Designing a Minibinder for a Mixed Greasy and Charged Surface on GrpE

The protein GrpE from Candidatus Dojkabacteria bacterium, whose relatives serve as nucleotide exchange factors for the chaperone DnaK, offers a binder a difficult surface. Exposed aromatic and aliphatic side chains, which favor burial against other nonpolar groups, lie among lysines, arginines, aspartates and glutamates, which need water or a partner of opposite charge. A binder has to cover the first kind without stranding the second. Everything described here, structures and outcomes alike, comes from computation; no effect has been checked at the bench.

The target sequence is: MSKDRQPKADKNQTNPNEEINQSEISELDQVKQELENEKERRLRVMADFENFKKRIEGEKAMFGAMANMGLIQEILEINDDLQLALDDSDLDLDRAKSSITTAQEKLKATVRNAGIDAIEIKVGDDFDSNTMEAIQAVPDEKNAGKVIAVISSAYKYADKDGILKAAKVIVGK

The starting design, a 75-residue minibinder, is: MRRRRPPSIDSLDPPAWQRLFRLYARVEESGNMRIMQLFARAMYRFLSSDSPDADRALDRAMEAIERLLRELRRQ

The two are predicted to dock like this:
């Protein structure tokens, strides 16, 4: 597209070989400039990512503090809901059960959102010392080595290895 | 016995970092404390994790927060 922009006041015309040489030099300079521009662009992208990584790593403690405050606020909201039910002068058994159920569902959601999953353990399951603690063994020949009651649930981490809390069970012996 | 892993932050490629960078800016601009706390929870879990699932957990958290930000703008 570039029409040759030789000065109009130039009385001497270049011969074709000199024009070809100038055009080749200009094209080489353009390619060199494009390479330098791209190299600079890639270096900026790399530096931006490294700076962002350093920022995020440096903010880890702040993220932890904010996450903890959010968890505490969710727990306090649940407690406030329970207090409102206790202060209700018209509270009856059905309303009380409804309030307790709602608070429990909020608590389960809070725990799940914090990265903790419940482990389902049922009566009749084989005892597993990795997820369970037997707090009592009862003579029950039909259920030897099996869970016959679940006292409390087990919980695990959703996004790393490990058990947060083993279930408490009663087993047959 | 668990094997040691590189920090999870090194597992993100540039497109994933770019998405996270943009989301962080939107969370800060929102001024919404609940969304900021949820984002902080996700970041803390990600930076503390040595699980191979850390990237997927972060992706799920980012999608949830993006949804909350869209809902906030409609109010």
């Amino acid at each position: 597209m570039s029409k040759d922009r030789q000065p109009k006041a130039d009385k001497n015309q270049t011969n074709p070989n000199e024009e070809i040489n100038q055009s080749e030099i200009s094209e080489l300079d353009q390619v060199k400039q494009e390479l330098e521009n791209e190299k600079e662009r890639r270096l900026r992208v790399m530096a931006d990512f490294e700076n962002f990584k350093k920022r995020i790593e440096g903010e880890k403690a702040m993220f932890g503090a904010m996450a903890n405050m959010g968890l505490i606020q969710e727990i306090l909201e649940i407690n406030d809901d329970l207090q409102l039910a206790l202060d209700d002068s018209d509270l009856d058994l059905d309303r009380a059960k409804s309030s307790i159920t709602t608070a429990q569902e909020k608590l389960k959601a809070t725990v799940r959102n914090a990265g903790i999953d419940a482990i389902e353990i049922k009566v009749g399951d084989d005892f597993d010392s990795n997820t369970m603690e037997a707090i009592q063994a009862v003579p029950d020949e039909k259920n030897a080595g099996k869970v016959i009651a679940v006292i409390s649930s087990a919980y695990k981490y959703a996004d790393k290895d490990g058990i947060l809390k083993a279930a408490k069970v009663i087993v047959g012996k | 016995m668990r094997r040691r892993r590189p920090p999870s932050i090194d597992s993100l490629d540039p497109p994933a970092w770019q998405r996270l960078f943009r989301l962080y800016a939107r969370v800060e601009e929102s001024g919404n404390m609940r969304i900021m706390q949820l984002f902080a929870r996700a970041m803390y879990r990600f930076l503390s994790s040595d699980s191979p699932d850390a990237d997927r957990a972060l992706d799920r958290a980012m999608e949830a927060i993006e949804r909350l930000l869209r809902e906030l703008r409609r109010q």

In the model, the greasy part of the target site centers on Phe49, Phe52, Ile56, Phe63 and Met66, all in helices. Charged residues surround it: Lys53, Arg55, Glu59, Lys60 and Glu74 in helices, and Asp159, Lys160 and Asp161 in a loop. The binder covers this surface with two helices. Its helix 1 places Trp17, Leu20, Phe21 and Tyr24 along target Phe49 and Phe52, while its helix 2 places Phe39, Ala40, Met43, Tyr44 and Leu47 around target Phe63. This design is the first baseline.

The first variant carries Met33Ile, in binder helix 2, and is predicted to leave binding about unchanged. Met33 makes only a glancing contact with target Met66, and Ile33 makes no lasting one. One nonpolar side chain replaces another at the margin of the interface, so there is probably little to lose. The baseline stays.

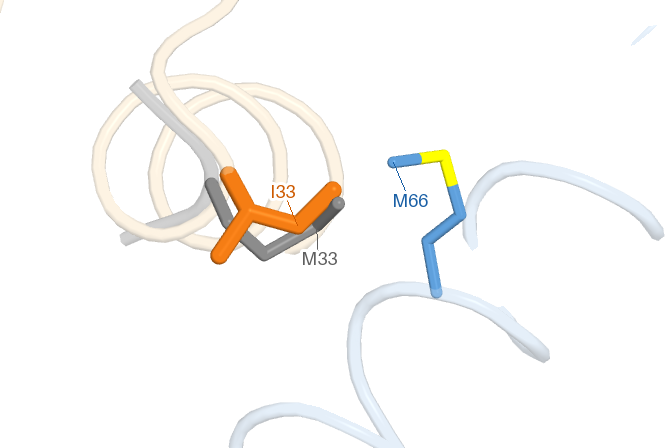
Met33Ile on the binder, with the old side chain in gray, the new one in orange and target Met66 in blue. Throughout, dashed lines are the polar contacts of just the one model drawn; the text counts only contacts that most of the models share.

The next variant combines Trp17Gln in helix 1 with Ser48Asn in helix 2, and is predicted to weaken binding greatly. In the baseline, Trp17 lies against target Phe49, and Ser48 only grazes target Lys60. The model finds no dependable arrangement for the variant, so its new contacts cannot be read. Replacing a large aromatic with a polar amide plausibly hurts, but the pair does not show which change matters. The baseline is kept.

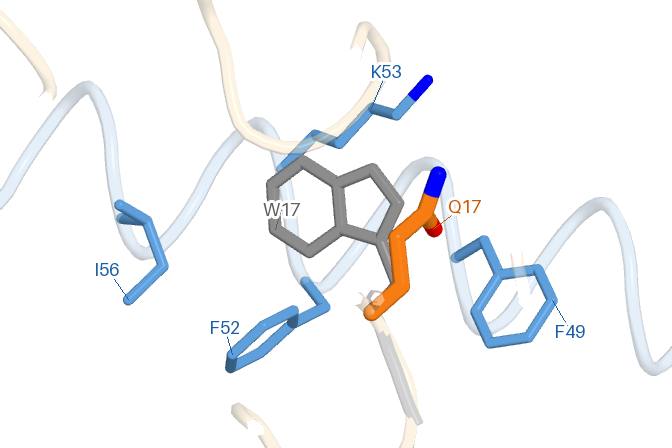
Trp17Gln, with the variant laid onto the earlier design's pose, near target Phe49, Phe52, Lys53 and Ile56.

Ser51Phe, in the loop after helix 2, is predicted to leave binding at about the same strength. The Ser51 side chain hydrogen-bonds to the backbone of target Asp159; Phe51 gives that up for slight contact with target Tyr157 and Lys160. Binder Gln37 also loses its contacts with target Gly70 and Gln73. The contacts suggest a loss that the ranking does not show. The baseline does not change.

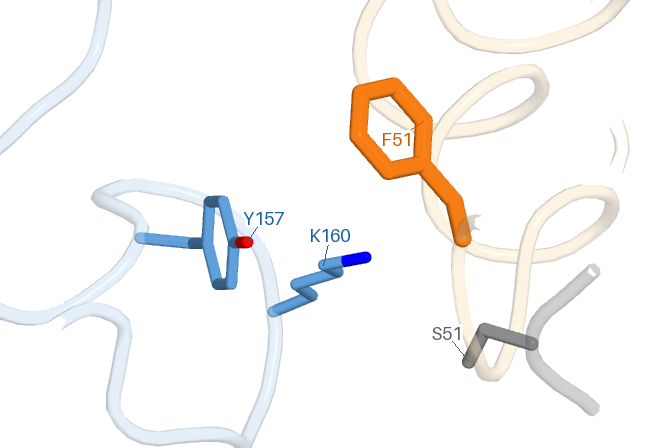
Ser51Phe, with the old binder laid onto the new pose, near target Tyr157 and Lys160.

Glu28Arg, in helix 1, is predicted to neither stabilize nor destabilize the complex appreciably. Glu28 forms a salt bridge with target Arg55, whereas Arg28 puts a second positive charge close to it. Repulsion would be expected to cost something, yet none is evident, perhaps because this pair contributes little to the predicted binding. The variant is not carried forward.

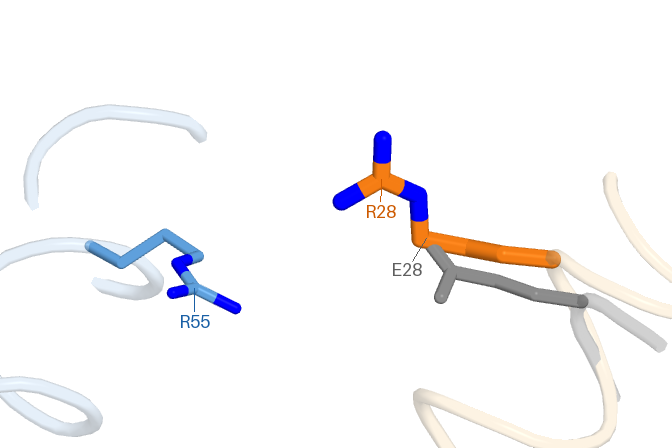
Glu28Arg on the binder, near target Arg55.

Asp13Ser, in the loop before helix 1, is paired with Trp17Gln, and the variant is predicted to impair binding. Residue 13 has no lasting target contact before or after. Gln17 still touches target Phe49, but Tyr24 loses Phe63, Met43 loses Ile56 and Glu28 loses its salt bridge with Arg55. New contacts, including Phe21 on Phe49 and Leu47 on Glu57, do not make up the difference. Glutamine probably covers the aromatic surface less well than tryptophan, though the two changes are not separated here. The baseline remains in place.

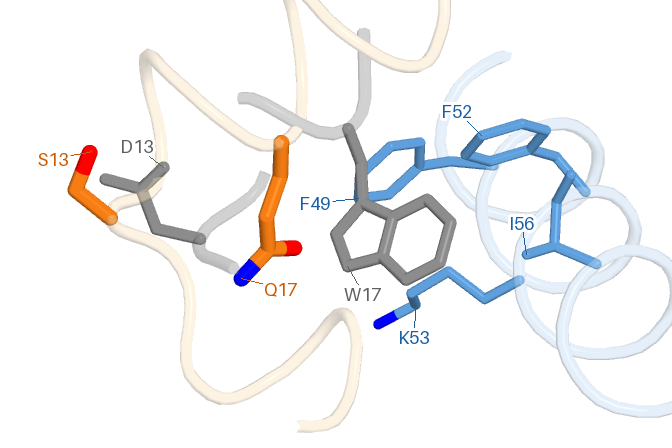
Trp17Gln and Asp13Ser, near target Phe49, Phe52, Lys53 and Ile56.

Leu20Phe, in helix 1, is predicted to weaken binding. Both the old leucine and the new phenylalanine lie against target Phe52, so the listed contacts do not explain the loss. The larger ring may simply fit less comfortably in the space leucine occupies. Leu20 is retained.

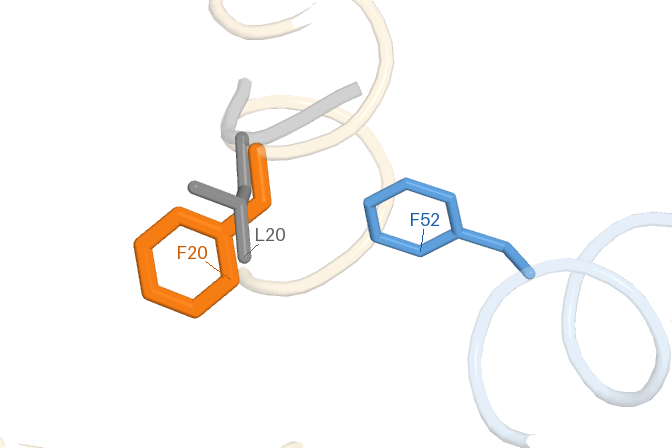
Leu20Phe on the binder, near target Phe52.

Ala40Pro, within helix 2, comes with Ser49Lys in the following loop, and the variant is predicted to destabilize the complex severely. Ala40 sits against target Phe63 and Met66, while Ser49 lightly touches target Asp159. No trustworthy pose emerges for the variant. Proline tends to disrupt a helix when placed inside it, which is a likely contributor, but the effect of Lys49 cannot be separated. The baseline stands.

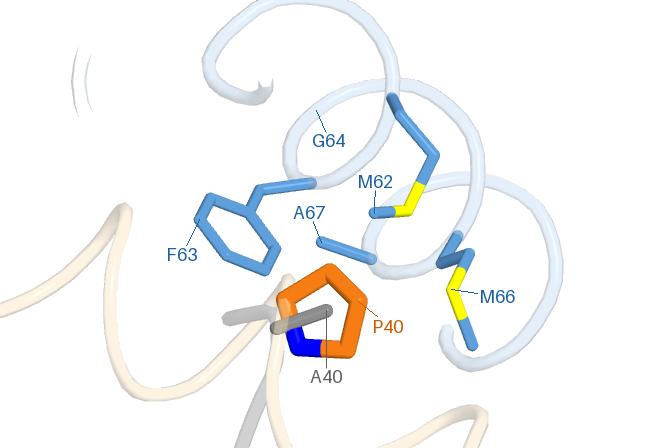
Ala40Pro, with the variant laid onto the earlier design's pose, near target Met62, Phe63, Gly64, Met66 and Ala67.

Phe39Tyr and Ala40Ser, neighbors in helix 2, together are predicted to impair binding greatly. Phe39 packs against target Phe63, and Ala40 against Phe63 and Met66. The model again gives no reliable placement for the variant. Each change adds a hydroxyl group to a nonpolar contact area, a plausible source of the penalty, although the share of each is unknown. Neither is kept.

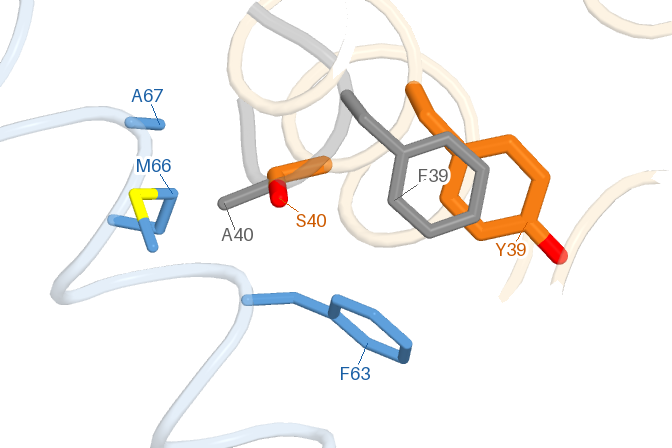
Ala40Ser and Phe39Tyr, near target Phe63, Met66 and Ala67.

Glu28Met, in helix 1, is predicted to have little effect on binding. The salt bridge with target Arg55 disappears, and Met28 finds no steady target contact in its place. As with Arg28, the ranking hardly responds, which fits a modest role for this charge pair. The baseline retains Glu28.

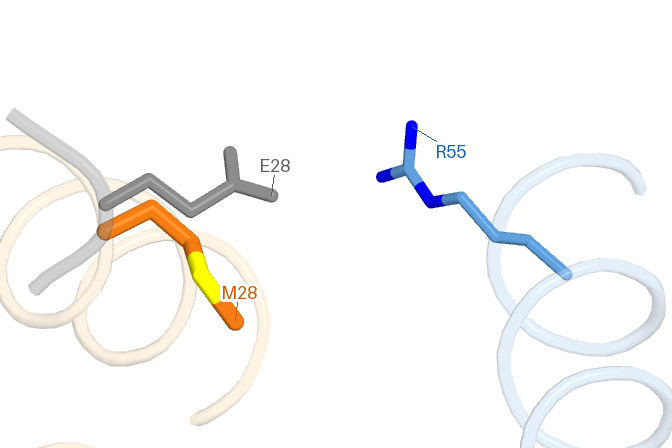
Glu28Met on the binder, near target Arg55.

Ile9Leu, in the loop before helix 1, is predicted to bind about as well as the baseline. Ile9 contacts target Lys53; Leu9 keeps that contact and adds Ile56 and Glu57, while Ser51 also comes to rest on Asp159. The extra contacts bring no visible gain, perhaps because the two side chains are so alike in size and polarity. Ile9 remains.

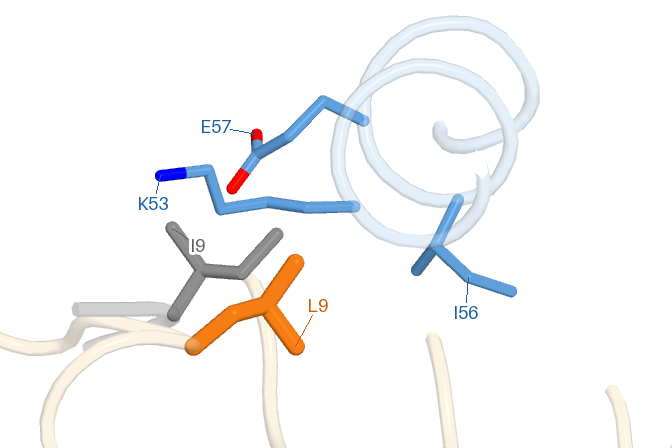
Ile9Leu on the binder, near target Lys53, Ile56 and Glu57.

Arg34Lys and Gln37Ile, both in helix 2, are predicted to leave the stability of the complex nearly unaltered. Arg34 only brushes target Glu74, and Lys34 has no steady contact. Gln37 packs on target Gly70 and hydrogen-bonds to Gln73; Ile37 keeps the packing but cannot make the side-chain hydrogen bond. That bond may be worth little here, or the two changes may offset each other. The baseline is unaltered.

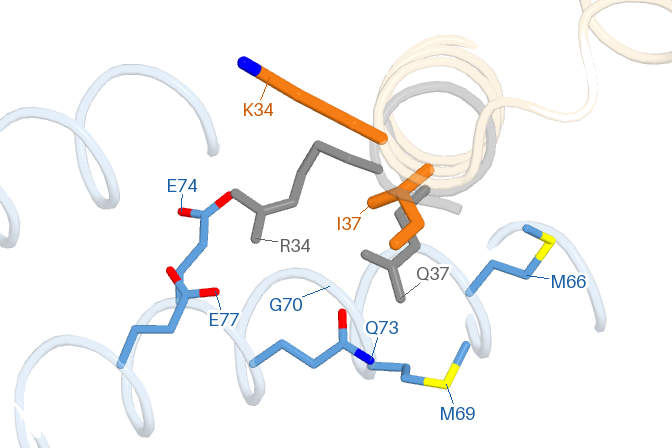
Gln37Ile and Arg34Lys, near target Met66, Met69, Gly70, Gln73, Glu74 and Glu77.

Phe21Lys in helix 1 and Ser48Asp in helix 2 together are predicted to strengthen binding. Lys21 still packs against target Phe52, as Phe21 does. Asp48 turns a faint contact with target Lys60 into packing and a salt bridge, and forms another salt bridge with Lys160. Elsewhere, Arg45 gains a hydrogen bond to the backbone of Asn113, and Asp50 gains contacts with Asp159 and Lys160. Opposite charges offer a natural reason for a benefit at residue 48, but the pair leaves the contribution of Lys21 open. Both changes enter the new baseline.

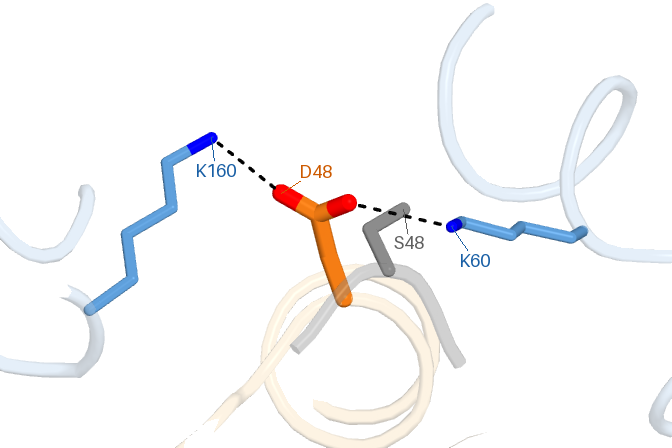
Ser48Asp on the binder, near target Lys60 and Lys160.

Glu28Pro in helix 1 and Met43Leu in helix 2, tested on this new baseline, are predicted to weaken binding greatly. Pro28 loses the salt bridge with target Arg55, and Leu43 keeps Phe63 but loses Ile56. Tyr24 also loses Glu59, and Phe39 loses Phe63, while new contacts form on Arg42 and Phe49. Since Arg28 and Met28 are tolerated in the earlier background, the missing salt bridge alone is an unlikely cause; proline's poor fit within a helix may matter more, but Leu43 cannot be excluded. The baseline keeps Glu28 and Met43.

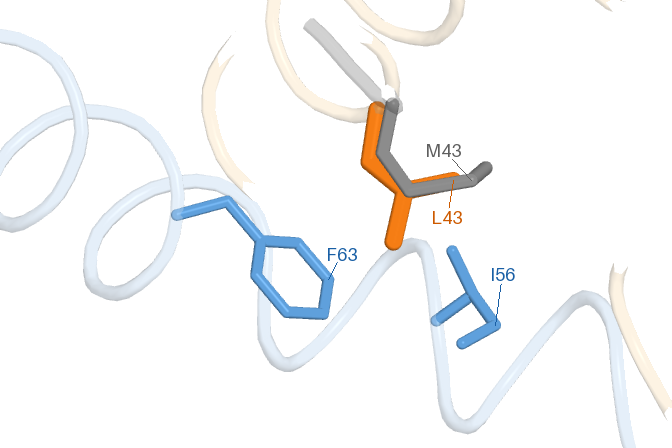
Met43Leu on the binder, near target Ile56 and Phe63.

Asp50Thr, in the loop after helix 2, is predicted to improve binding. The backbone-to-backbone hydrogen bond with target Asp159 persists, while packing on Lys160 is lost. Trp17 gains Val45 and Asp48 but gives up Lys53, and Tyr24 loses Phe52. Removing a negative charge near Asp159 may ease repulsion, though the mixed contacts do not settle the matter. Thr50 joins the baseline.

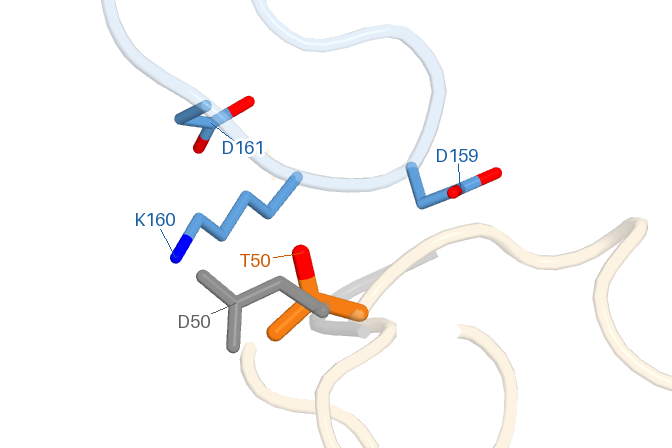
Asp50Thr on the binder, near target Asp159, Lys160 and Asp161.

Arg2Glu, near the start of the chain, and Trp17Gln, in helix 1, together are predicted to destabilize the complex. Arg2 packs on target Asp161 and forms a salt bridge with it; Glu2, now of like charge, has no steady contact. Gln17 retains Phe49 but loses Val45, Asp48 and Phe52. Tyr24 gains Phe52 and a hydrogen bond to Arg55, yet loses Glu59 and Phe63. Both substitutions could plausibly contribute, and this variant cannot apportion the loss. Neither is adopted.

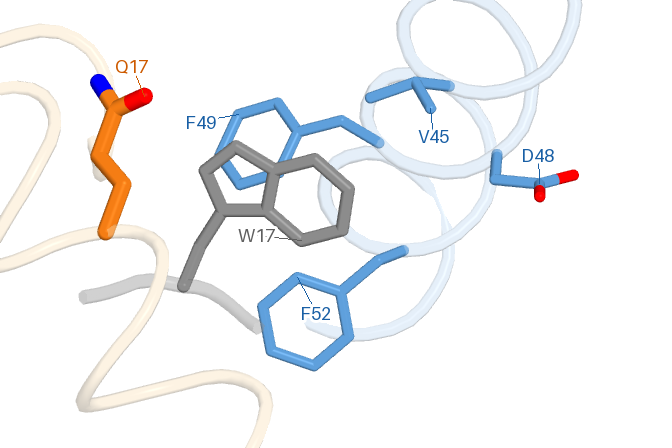
Trp17Gln on the binder, in the variant that also carries Arg2Glu, near target Val45, Asp48, Phe49 and Phe52.

Trp17Gln alone is predicted to impair binding. Gln17 again touches only target Phe49, without the Val45, Asp48 and Phe52 contacts of Trp17. Tyr24 gains Phe52 and Gln37 gains a hydrogen bond to Gln73, while Arg45 loses Ala114. With no other change present, the loss can be assigned to this substitution, probably because glutamine lacks the broad aromatic surface of tryptophan. Trp17 stays.

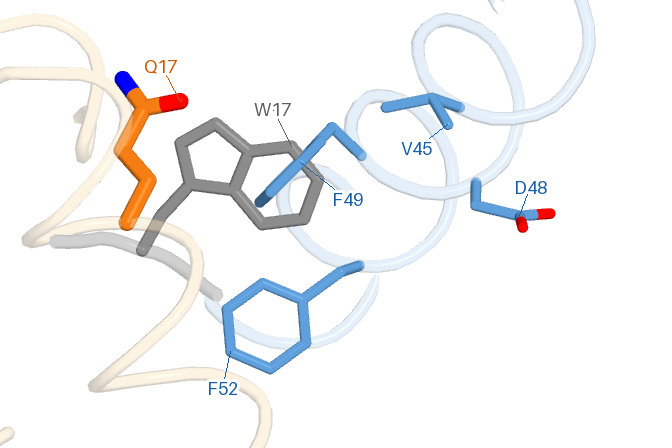
Trp17Gln alone on the binder, near target Val45, Asp48, Phe49 and Phe52.

The best design overall is therefore the one carrying Phe21Lys, Ser48Asp and Asp50Thr. It is predicted to bind much more strongly than the starting design, and its modelled interface is confident.

The final design is: MRRRRPPSIDSLDPPAWQRLKRLYARVEESGNMRIMQLFARAMYRFLDSTSPDADRALDRAMEAIERLLRELRRQ

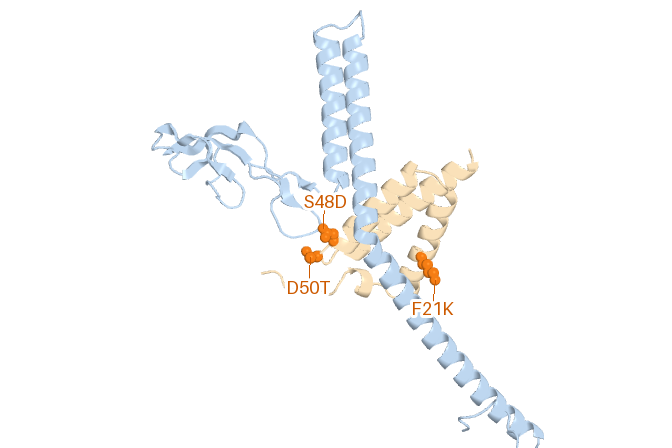
The whole final complex, with the target in pale blue, the binder in pale orange and the side chains that differ from the start shown as orange spheres.

Taken together, the predictions favor a binder with a firm nonpolar core and charges matched around it. Position 17 calls for a broad aromatic side chain over target Val45, Phe49 and Phe52; glutamine is best avoided there. Position 20 favors leucine over phenylalanine against Phe52. Positions 39 and 40 appear to need a nonpolar aromatic and a small nonpolar residue beside Phe63 and Met66, although their changes were tested only in combination. Met43, Tyr44 and Leu47 complete this core in the model, with the need for methionine itself unresolved. Near Lys60 and Lys160, an acidic residue at position 48 looks well suited, with the caveat that it arrived together with Lys21. At position 50, threonine is favored over aspartate beside Asp159, and Arg2 offers a sensible but unisolated match for Asp161. Positions 9, 28, 33 and 51 tolerate the single substitutions tried, so they seem less decisive. Proline inside either helix is a risk to avoid, even though each test of it included a second change.